User: The target is the Regulator of ribonuclease activity B domain-containing protein from Alphaproteobacteria.

Target sequence: MFGLFKKKSASPKNDGVRKALAAHGDDGTLVRHVIHFAYPLDDRDPGDKDAARAIVNDEIEVTYTETDDSPGIVFEHYREVASGGFDDLTNRLEDRLATIGWDYDGWECAVATGVQE

Starting antibody Fv, numbered sequentially along each chain: VH: QVQLVQSGGEVKKPGASVKVSCKASGYTFTNLPVSWVRQAPGQGLEWMGWILPKNGITNYEQKFQGRVTMTTDTSTGTAYMELRSLTSDDTAVYYCARGDRDDEDVSNPGAFGVWGQGTTVTVSS VL: DIQLTQSPDSLAVSLGERATINCKSSQSLGLFQGLGGYLAWYQQKPGQPPKLLIYWASTRASGVPDRFSGSGSGTDFTLTISSLQAEDVAVYYCQQSFMYPWTFGGGTKVDIK

Structure prediction before any mutation:
Amino acid sequence: MFGLFKKKSASPKNDGVRKALAAHGDDGTLVRHVIHFAYPLDDRDPGDKDAARAIVNDEIEVTYTETDDSPGIVFEHYREVASGGFDDLTNRLEDRLATIGWDYDGWECAVATGVQE
Amino acid sequence: QVQLVQSGGEVKKPGASVKVSCKASGYTFTNLPVSWVRQAPGQGLEWMGWILPKNGITNYEQKFQGRVTMTTDTSTGTAYMELRSLTSDDTAVYYCARGDRDDEDVSNPGAFGVWGQGTTVTVSS
Amino acid sequence: DIQLTQSPDSLAVSLGERATINCKSSQSLGLFQGLGGYLAWYQQKPGQPPKLLIYWASTRASGVPDRFSGSGSGTDFTLTISSLQAEDVAVYYCQQSFMYPWTFGGGTKVDIK
Repeated sequence: MFGLFKKKSASPKNDGVRKALAAHGDDGTLVRHVIHFAYPLDDRDPGDKDAARAIVNDEIEVTYTETDDSPGIVFEHYREVASGGFDDLTNRLEDRLATIGWDYDGWECAVATGVQE
Repeated sequence: QVQLVQSGGEVKKPGASVKVSCKASGYTFTNLPVSWVRQAPGQGLEWMGWILPKNGITNYEQKFQGRVTMTTDTSTGTAYMELRSLTSDDTAVYYCARGDRDDEDVSNPGAFGVWGQGTTVTVSS
Repeated sequence: DIQLTQSPDSLAVSLGERATINCKSSQSLGLFQGLGGYLAWYQQKPGQPPKLLIYWASTRASGVPDRFSGSGSGTDFTLTISSLQAEDVAVYYCQQSFMYPWTFGGGTKVDIK
């Protein structure tokens, strides 16, 4: 299809993190611990956290680790971070959380290298 | 109460293999990796690798690649580490370990809040 | 591999006084500074497994007394025991989990003077 070009990146934010990983020899393809952050744009009542968690739970299985005092949520799981599926996930989280006034703030991980079987 | 309970100590000859067990209780075993760390007599700690029970994915430290096999039995909540082709340099206390002790809160899986009691492996002729 | 150099190798501190242990990394222990660094501190007594004190450089593990604190970022990290107690006599290790292989410092033995 000549007239339709795929843009360089579906997720410029994720490309930025992957570039930092690549500087350490990590191409993002190994399974690693991934930590995600989301926060309300305004402070909300406790029901907003439950709504945000419901959105996340609908997309992925995670463990929640935010403190009770945090206005946001922190959620964690194990996966690779190089695939189009990962970008699809983070884009869906961003879009869906925005519908309830929440900002998907991104993700972080340590460097994963070596052999994984 | 979160616990990791390991199998008893072993004496092995060079060239043999050892398989250490680590029985987990008090948390959701499948969702959190189990790491193995060893400590030679009078020396520091050495990370060997981890296994994620949910899908059996392992990540081994390079020096052990090819000599170590980590497995789990999710029906019993037990992790195993087998080390083959033993030498006297493998004499150590072997620990299984997992992230933070208080519950399933694992914000840094490489920060070990829960440890087994250790299994002494002695390799001598 | 990331090397962690602890100093001093040993120290003796009077009961109730401050003990300070340093850990220097051969390279930065994080991609970004959001989590403070992938550095942990452990206490180990003879015949026991290590006990986690601090993770993410400065976050105290649950149940660890307030006299233990961690600080630092990048490559330079410190464990402080603000008022040494008799039960704090042990070997202390720093450990990084930023990059495989995960590595430990050589340890610092703390005794009562």

Advisor: All structures here are models, and the effects on binding are estimates from them, untested by experiment.

User: In CDR-L3, VL Y100 rests against target A112. What does Y100D do?

Advisor: It is predicted to boost binding, and this design becomes the incumbent. The aspartate lies against target T113 and G114 and hydrogen-bonds to their backbone, while VH N59 and Y60 gain contacts along target V115 to E117. A short carboxylate probably suits this loop's backbone amides better than a bulky ring does.

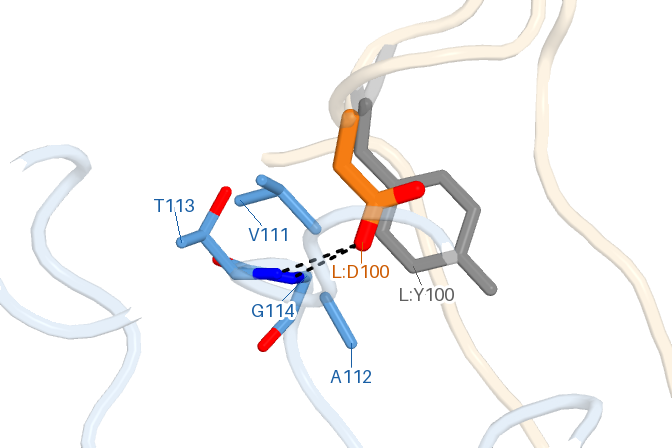
VL Y100D beside target V111 to G114, with the old side chain gray, the new one orange and the target blue. Each close-up shows one of several predicted models, with close polar atoms joined by dashes; a bond that most other predictions lack is treated as absent in the text.

User: VL Y38, in CDR-L1, sits against target A110. What about Y38I?

Advisor: The result is a large predicted loss, so Y38 stays. Isoleucine makes no lasting target contact, and VH N59 loses its hydrogen bond to target Q116. The shorter, branched side chain apparently cannot reach as tyrosine does.

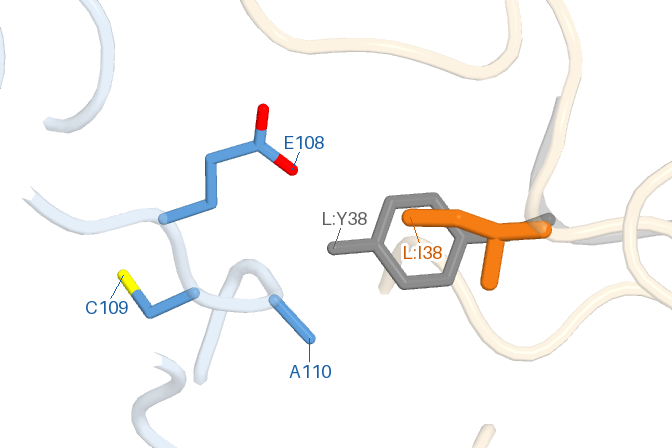
VL Y38I with target E108, C109 and A110.

User: What if VH R101N, VH S107Q and VL D100P come together? In CDR-H3, R101 touches target T63 and salt-bridges target E76, to which S107 also hydrogen-bonds. D100 holds the target backbone at T113 and G114.

Advisor: They are predicted to diminish binding sharply. VH N101 loses touch with the target, VH Q107 only grazes target E76, and VL P100 merely brushes target V111. The binder shifts, giving up contacts with target Q116 and E117. Stripping polar partners from separate patches is a plausible cause, though no single mutation can be blamed.

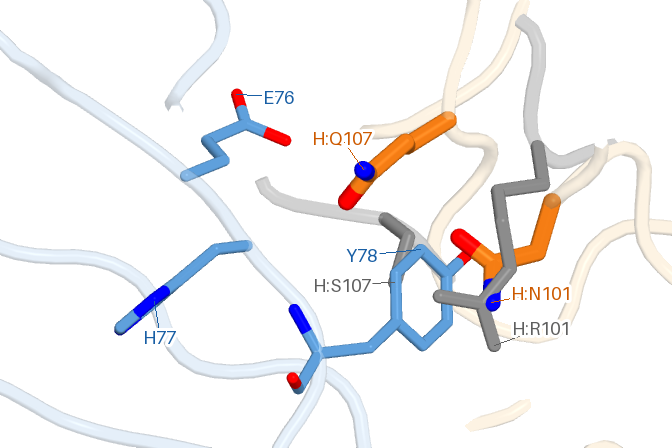
VH S107Q and R101N near target E76, H77 and Y78, with the old binder overlaid on the new pose.

User: VL G34, in CDR-L1, has no stable contact with the target. How does G34R fare?

Advisor: It gives a predicted gain and joins Y100D in the incumbent. Arginine lies against target F37, forms a salt bridge with target D105 and hydrogen-bonds to that residue's backbone. Neighboring VL L35 gains contacts with target F37 and E108, although VL F32 leaves target A20. A long, positively charged side chain seems well matched to an aromatic ring beside an acid.

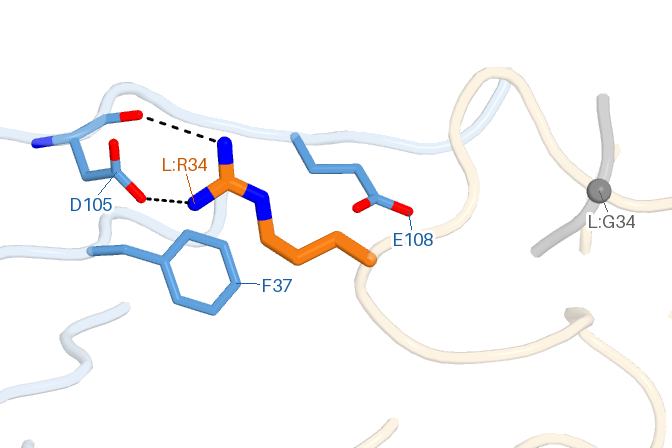
VL G34R with target F37, D105 and E108, the old binder superimposed on the new pose.

User: Consider VH L52M, VH S107I and VL Q27A. L52, in CDR-H2, leans on target Y78, S107 now hydrogen-bonds to target T65 and E76, and Q27, in CDR-L1, skims target H24.

Advisor: This design is predicted to diminish binding and is set aside. VH M52 still meets target Y78, but VH I107 only brushes target H33 and E76, and VL A27 has no persistent contact. Losing the serine's hydrogen bonds may contribute, but its effect is not isolated.

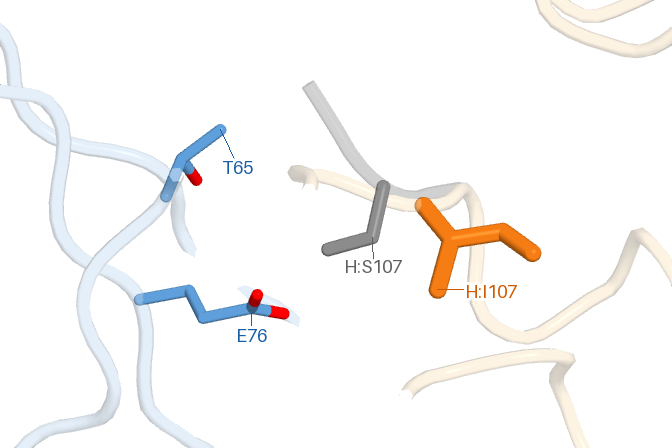
VH S107I with target T65 and E76.

User: In the incumbent, VL Y38 hydrogen-bonds to target E108 as well as touching A110. What happens with Y38F?

Advisor: Predicted binding falls steeply, so the incumbent stands. Phenylalanine nestles against target I35, E108, C109 and A110, but lacks the hydroxyl that bonds to E108. The link between VH N59 and target Q116 also weakens by a hydrogen bond. The hydroxyl appears to matter more than the added packing.

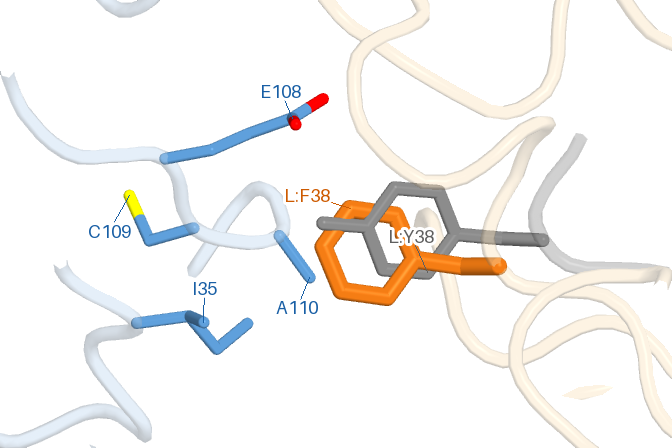
VL Y38F among target I35, E108, C109 and A110.

User: How about VH I57F, VH P109K and VL F98Y? I57, in CDR-H2, contacts target V31 and Q116, and P109, in CDR-H3, contacts target H33 and Y78. F98, in CDR-L3, touches target H24, A110 and V111 and pairs with the V111 backbone.

Advisor: Together they bring a large predicted loss. VH F57 keeps only target V31, VH K109 moves to target I35 and T65, and VL Y98 lets go of target H24. The binder settles differently, perhaps because larger side chains fit these close-packed sites poorly.

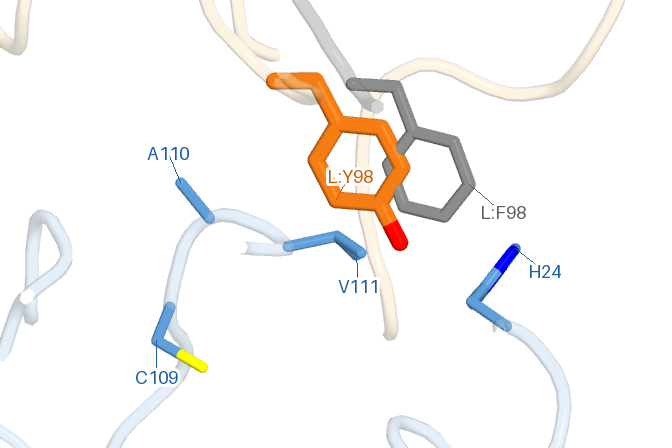
VL F98Y with target H24, C109, A110 and V111.

User: VL Q33, in CDR-L1, makes no regular target contact. What does Q33E do?

Advisor: Predicted binding is essentially unchanged, and the mutation is not kept. Glutamate finds no partner either, which probably explains why its charge matters so little.

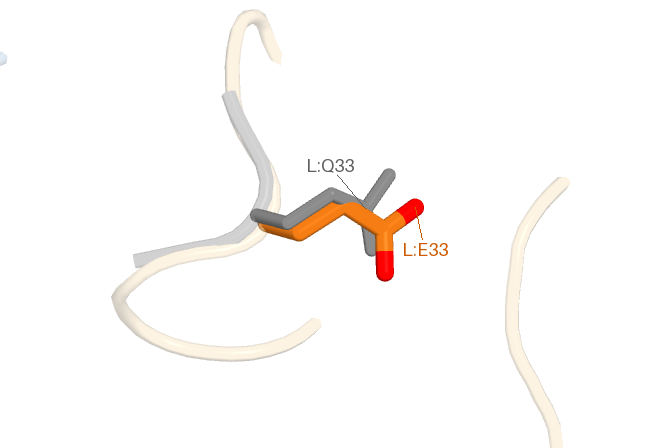
VL Q33E, with no target residue near enough to draw.

User: And VL Y38I on the current incumbent, where the tyrosine bonds to target E108 and touches A110?

Advisor: Again there is a predicted loss, though a milder one than before. Isoleucine scarcely reaches target I35, the binder shifts, and VH contacts with target V115 and Q116 are lost. Taken with Y38F, this suggests the site needs both tyrosine's reach and its hydroxyl.

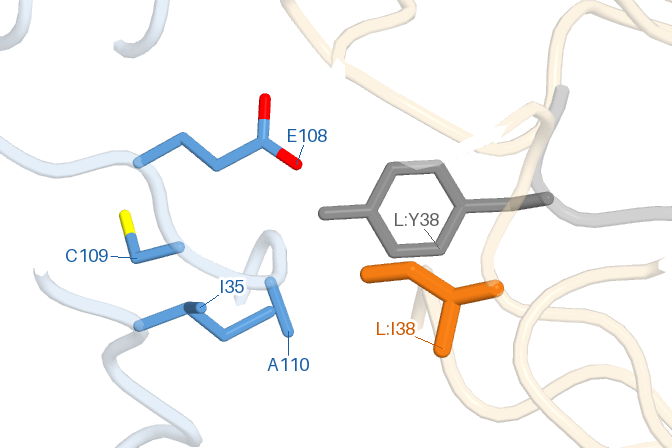
VL Y38I with target I35, E108, C109 and A110.

User: What about VL Q33E, R34G and D100E together? Q33 has no partner, R34 engages target F37 and D105, and D100 packs and bonds at target T113 and G114.

Advisor: The combination is predicted to diminish binding and is dropped. VL E33 and G34 make no lasting contacts, while VL E100 keeps the backbone hydrogen bonds without the packing. Undoing the favorable G34R is a likely contributor, so the effect of D100E remains uncertain.

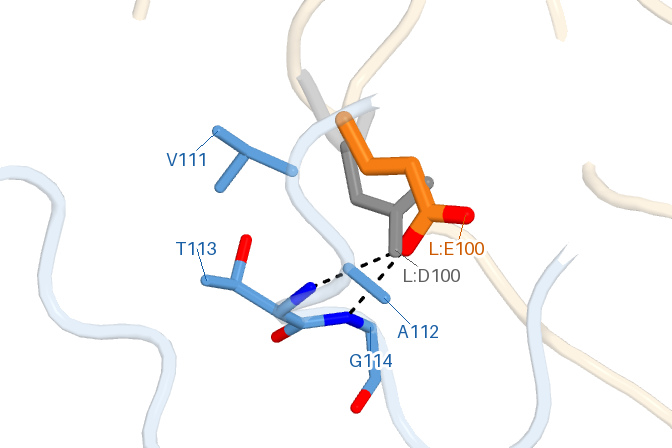
VL D100E beside target V111 to G114.

User: Take VH K54S, VL Q27Y and VL L31Y. K54, in CDR-H2, salt-bridges target E61. In CDR-L1, Q27 skims target H24, and L31 sits on the target helix at A20 and L21.

Advisor: A large predicted loss follows. VL Y27 packs against and hydrogen-bonds to target H24, but VH S54 and VL Y31 lose their partners. VL F32 and F98 also release target V17 and H24. The lost salt bridge and helix packing probably outweigh the new bond.

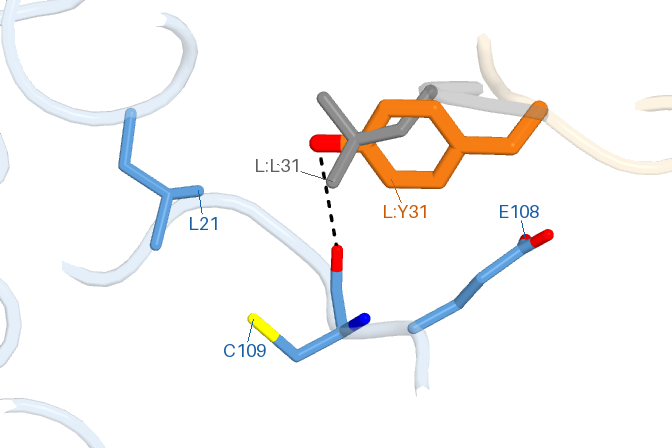
VL L31Y with target L21, E108 and C109, the old binder overlaid on the new pose.

User: What do VH L52E, VH E104K and VL R34F do? L52 leans on target Y78, E104 in CDR-H3 grazes target T67, and R34 holds target F37 and D105.

Advisor: They are predicted to diminish binding greatly. VH E52 still touches target Y78, and VH K104 only brushes target T65 and E66. VL F34 finds no partner, and VL L35 loses target F37. Phenylalanine cannot replace the salt bridge, though putting a charge against target Y78 may also cost something.

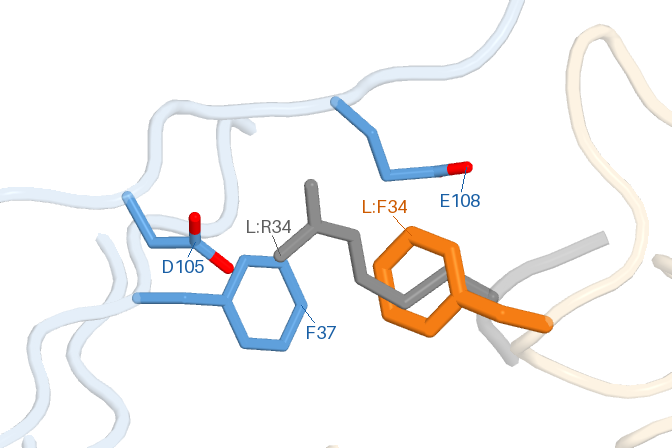
VL R34F with target F37, D105 and E108.

User: How do VH L32E, VH S107Y and VL Q33E fare? L32, in CDR-H1, and Q33 have no stable target contacts, while S107 hydrogen-bonds to target T65 and E76.

Advisor: This design is predicted to boost binding and becomes the incumbent, with all three mutations. Neither glutamate engages the target. VH Y107 trades the serine's bonds for glancing contacts with target H33, I35, T65, E76 and Y78, and VL F32 gains target E108. These contacts do not clearly explain the gain. Q33E alone is neutral, which hints at the VH mutations without separating them.

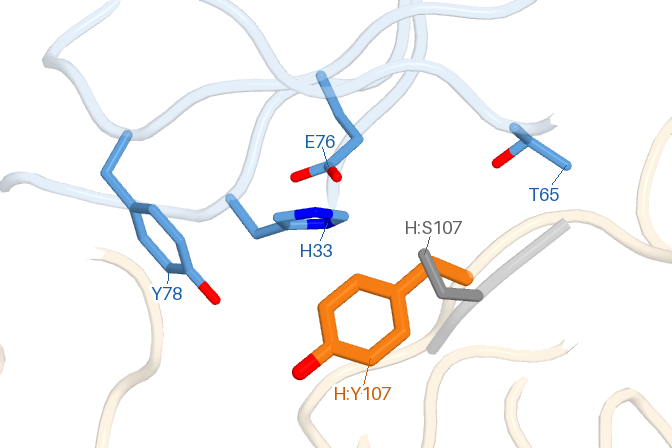
VH S107Y with target H33, T65, E76 and Y78.

User: What about VH N59R, VH P109V and VL D100N? N59, in CDR-H2, packs against and bonds to target Q116, and P109 touches target H33 and Y78. D100 lies along target A112 and T113, bonding to T113 and G114.

Advisor: The predicted loss is large. VH R59 keeps a bond to target Q116 and reaches target L30 and the V31 backbone. However, VH V109 loses contact, VL N100 only skims target V111 and T113, and VL Y38 no longer bonds to target E108. Losing the proline's packing and the carboxylate may both contribute.

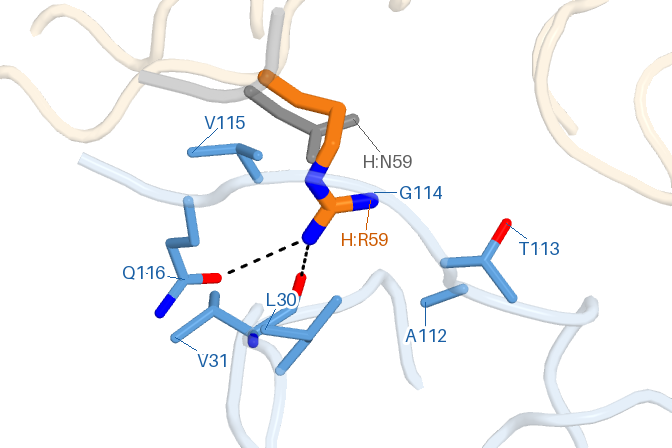
VH N59R with target L30, V31 and A112 to Q116.

User: Which design is best overall?

Advisor: The incumbent carrying VH L32E and S107Y with VL Q33E, G34R and Y100D. It shows a large predicted gain over the start, with a confidently modeled interface.

Its sequence: VH: QVQLVQSGGEVKKPGASVKVSCKASGYTFTNEPVSWVRQAPGQGLEWMGWILPKNGITNYEQKFQGRVTMTTDTSTGTAYMELRSLTSDDTAVYYCARGDRDDEDVYNPGAFGVWGQGTTVTVSS VL: DIQLTQSPDSLAVSLGERATINCKSSQSLGLFERLGGYLAWYQQKPGQPPKLLIYWASTRASGVPDRFSGSGSGTDFTLTISSLQAEDVAVYYCQQSFMDPWTFGGGTKVDIK

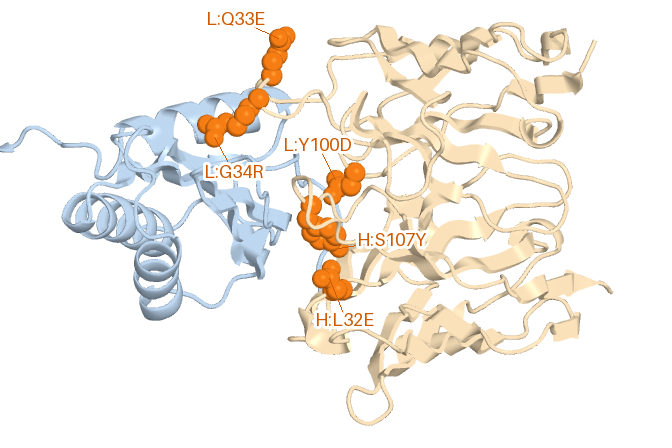
The final complex, with the target pale blue, the binder pale orange and the side chains that differ from the start as orange spheres.

User: What does this target want from a binder?

Advisor: The predictions favor polar partners placed around a packed center. The clearest evidence, from single mutations, is for aspartate at VL 100 against the target T113 and G114 backbone, arginine at VL 34 against target F37 and D105, and tyrosine at VL 38 reaching target E108.

With less direct support, they favor keeping nonpolar VL L31, F32 and F98 on the target helix, and VH L52 and P109 on target Y78. The same goes for positive VH K54 and R101 opposite target E61 and E76, and VH N59 bonding to target Q116. VH 107 accepts tyrosine, at least in combination.

They argue against isoleucine or phenylalanine at VL 38, and against combinations that remove salt bridges or replace well-seated nonpolar residues, even when new contacts appear.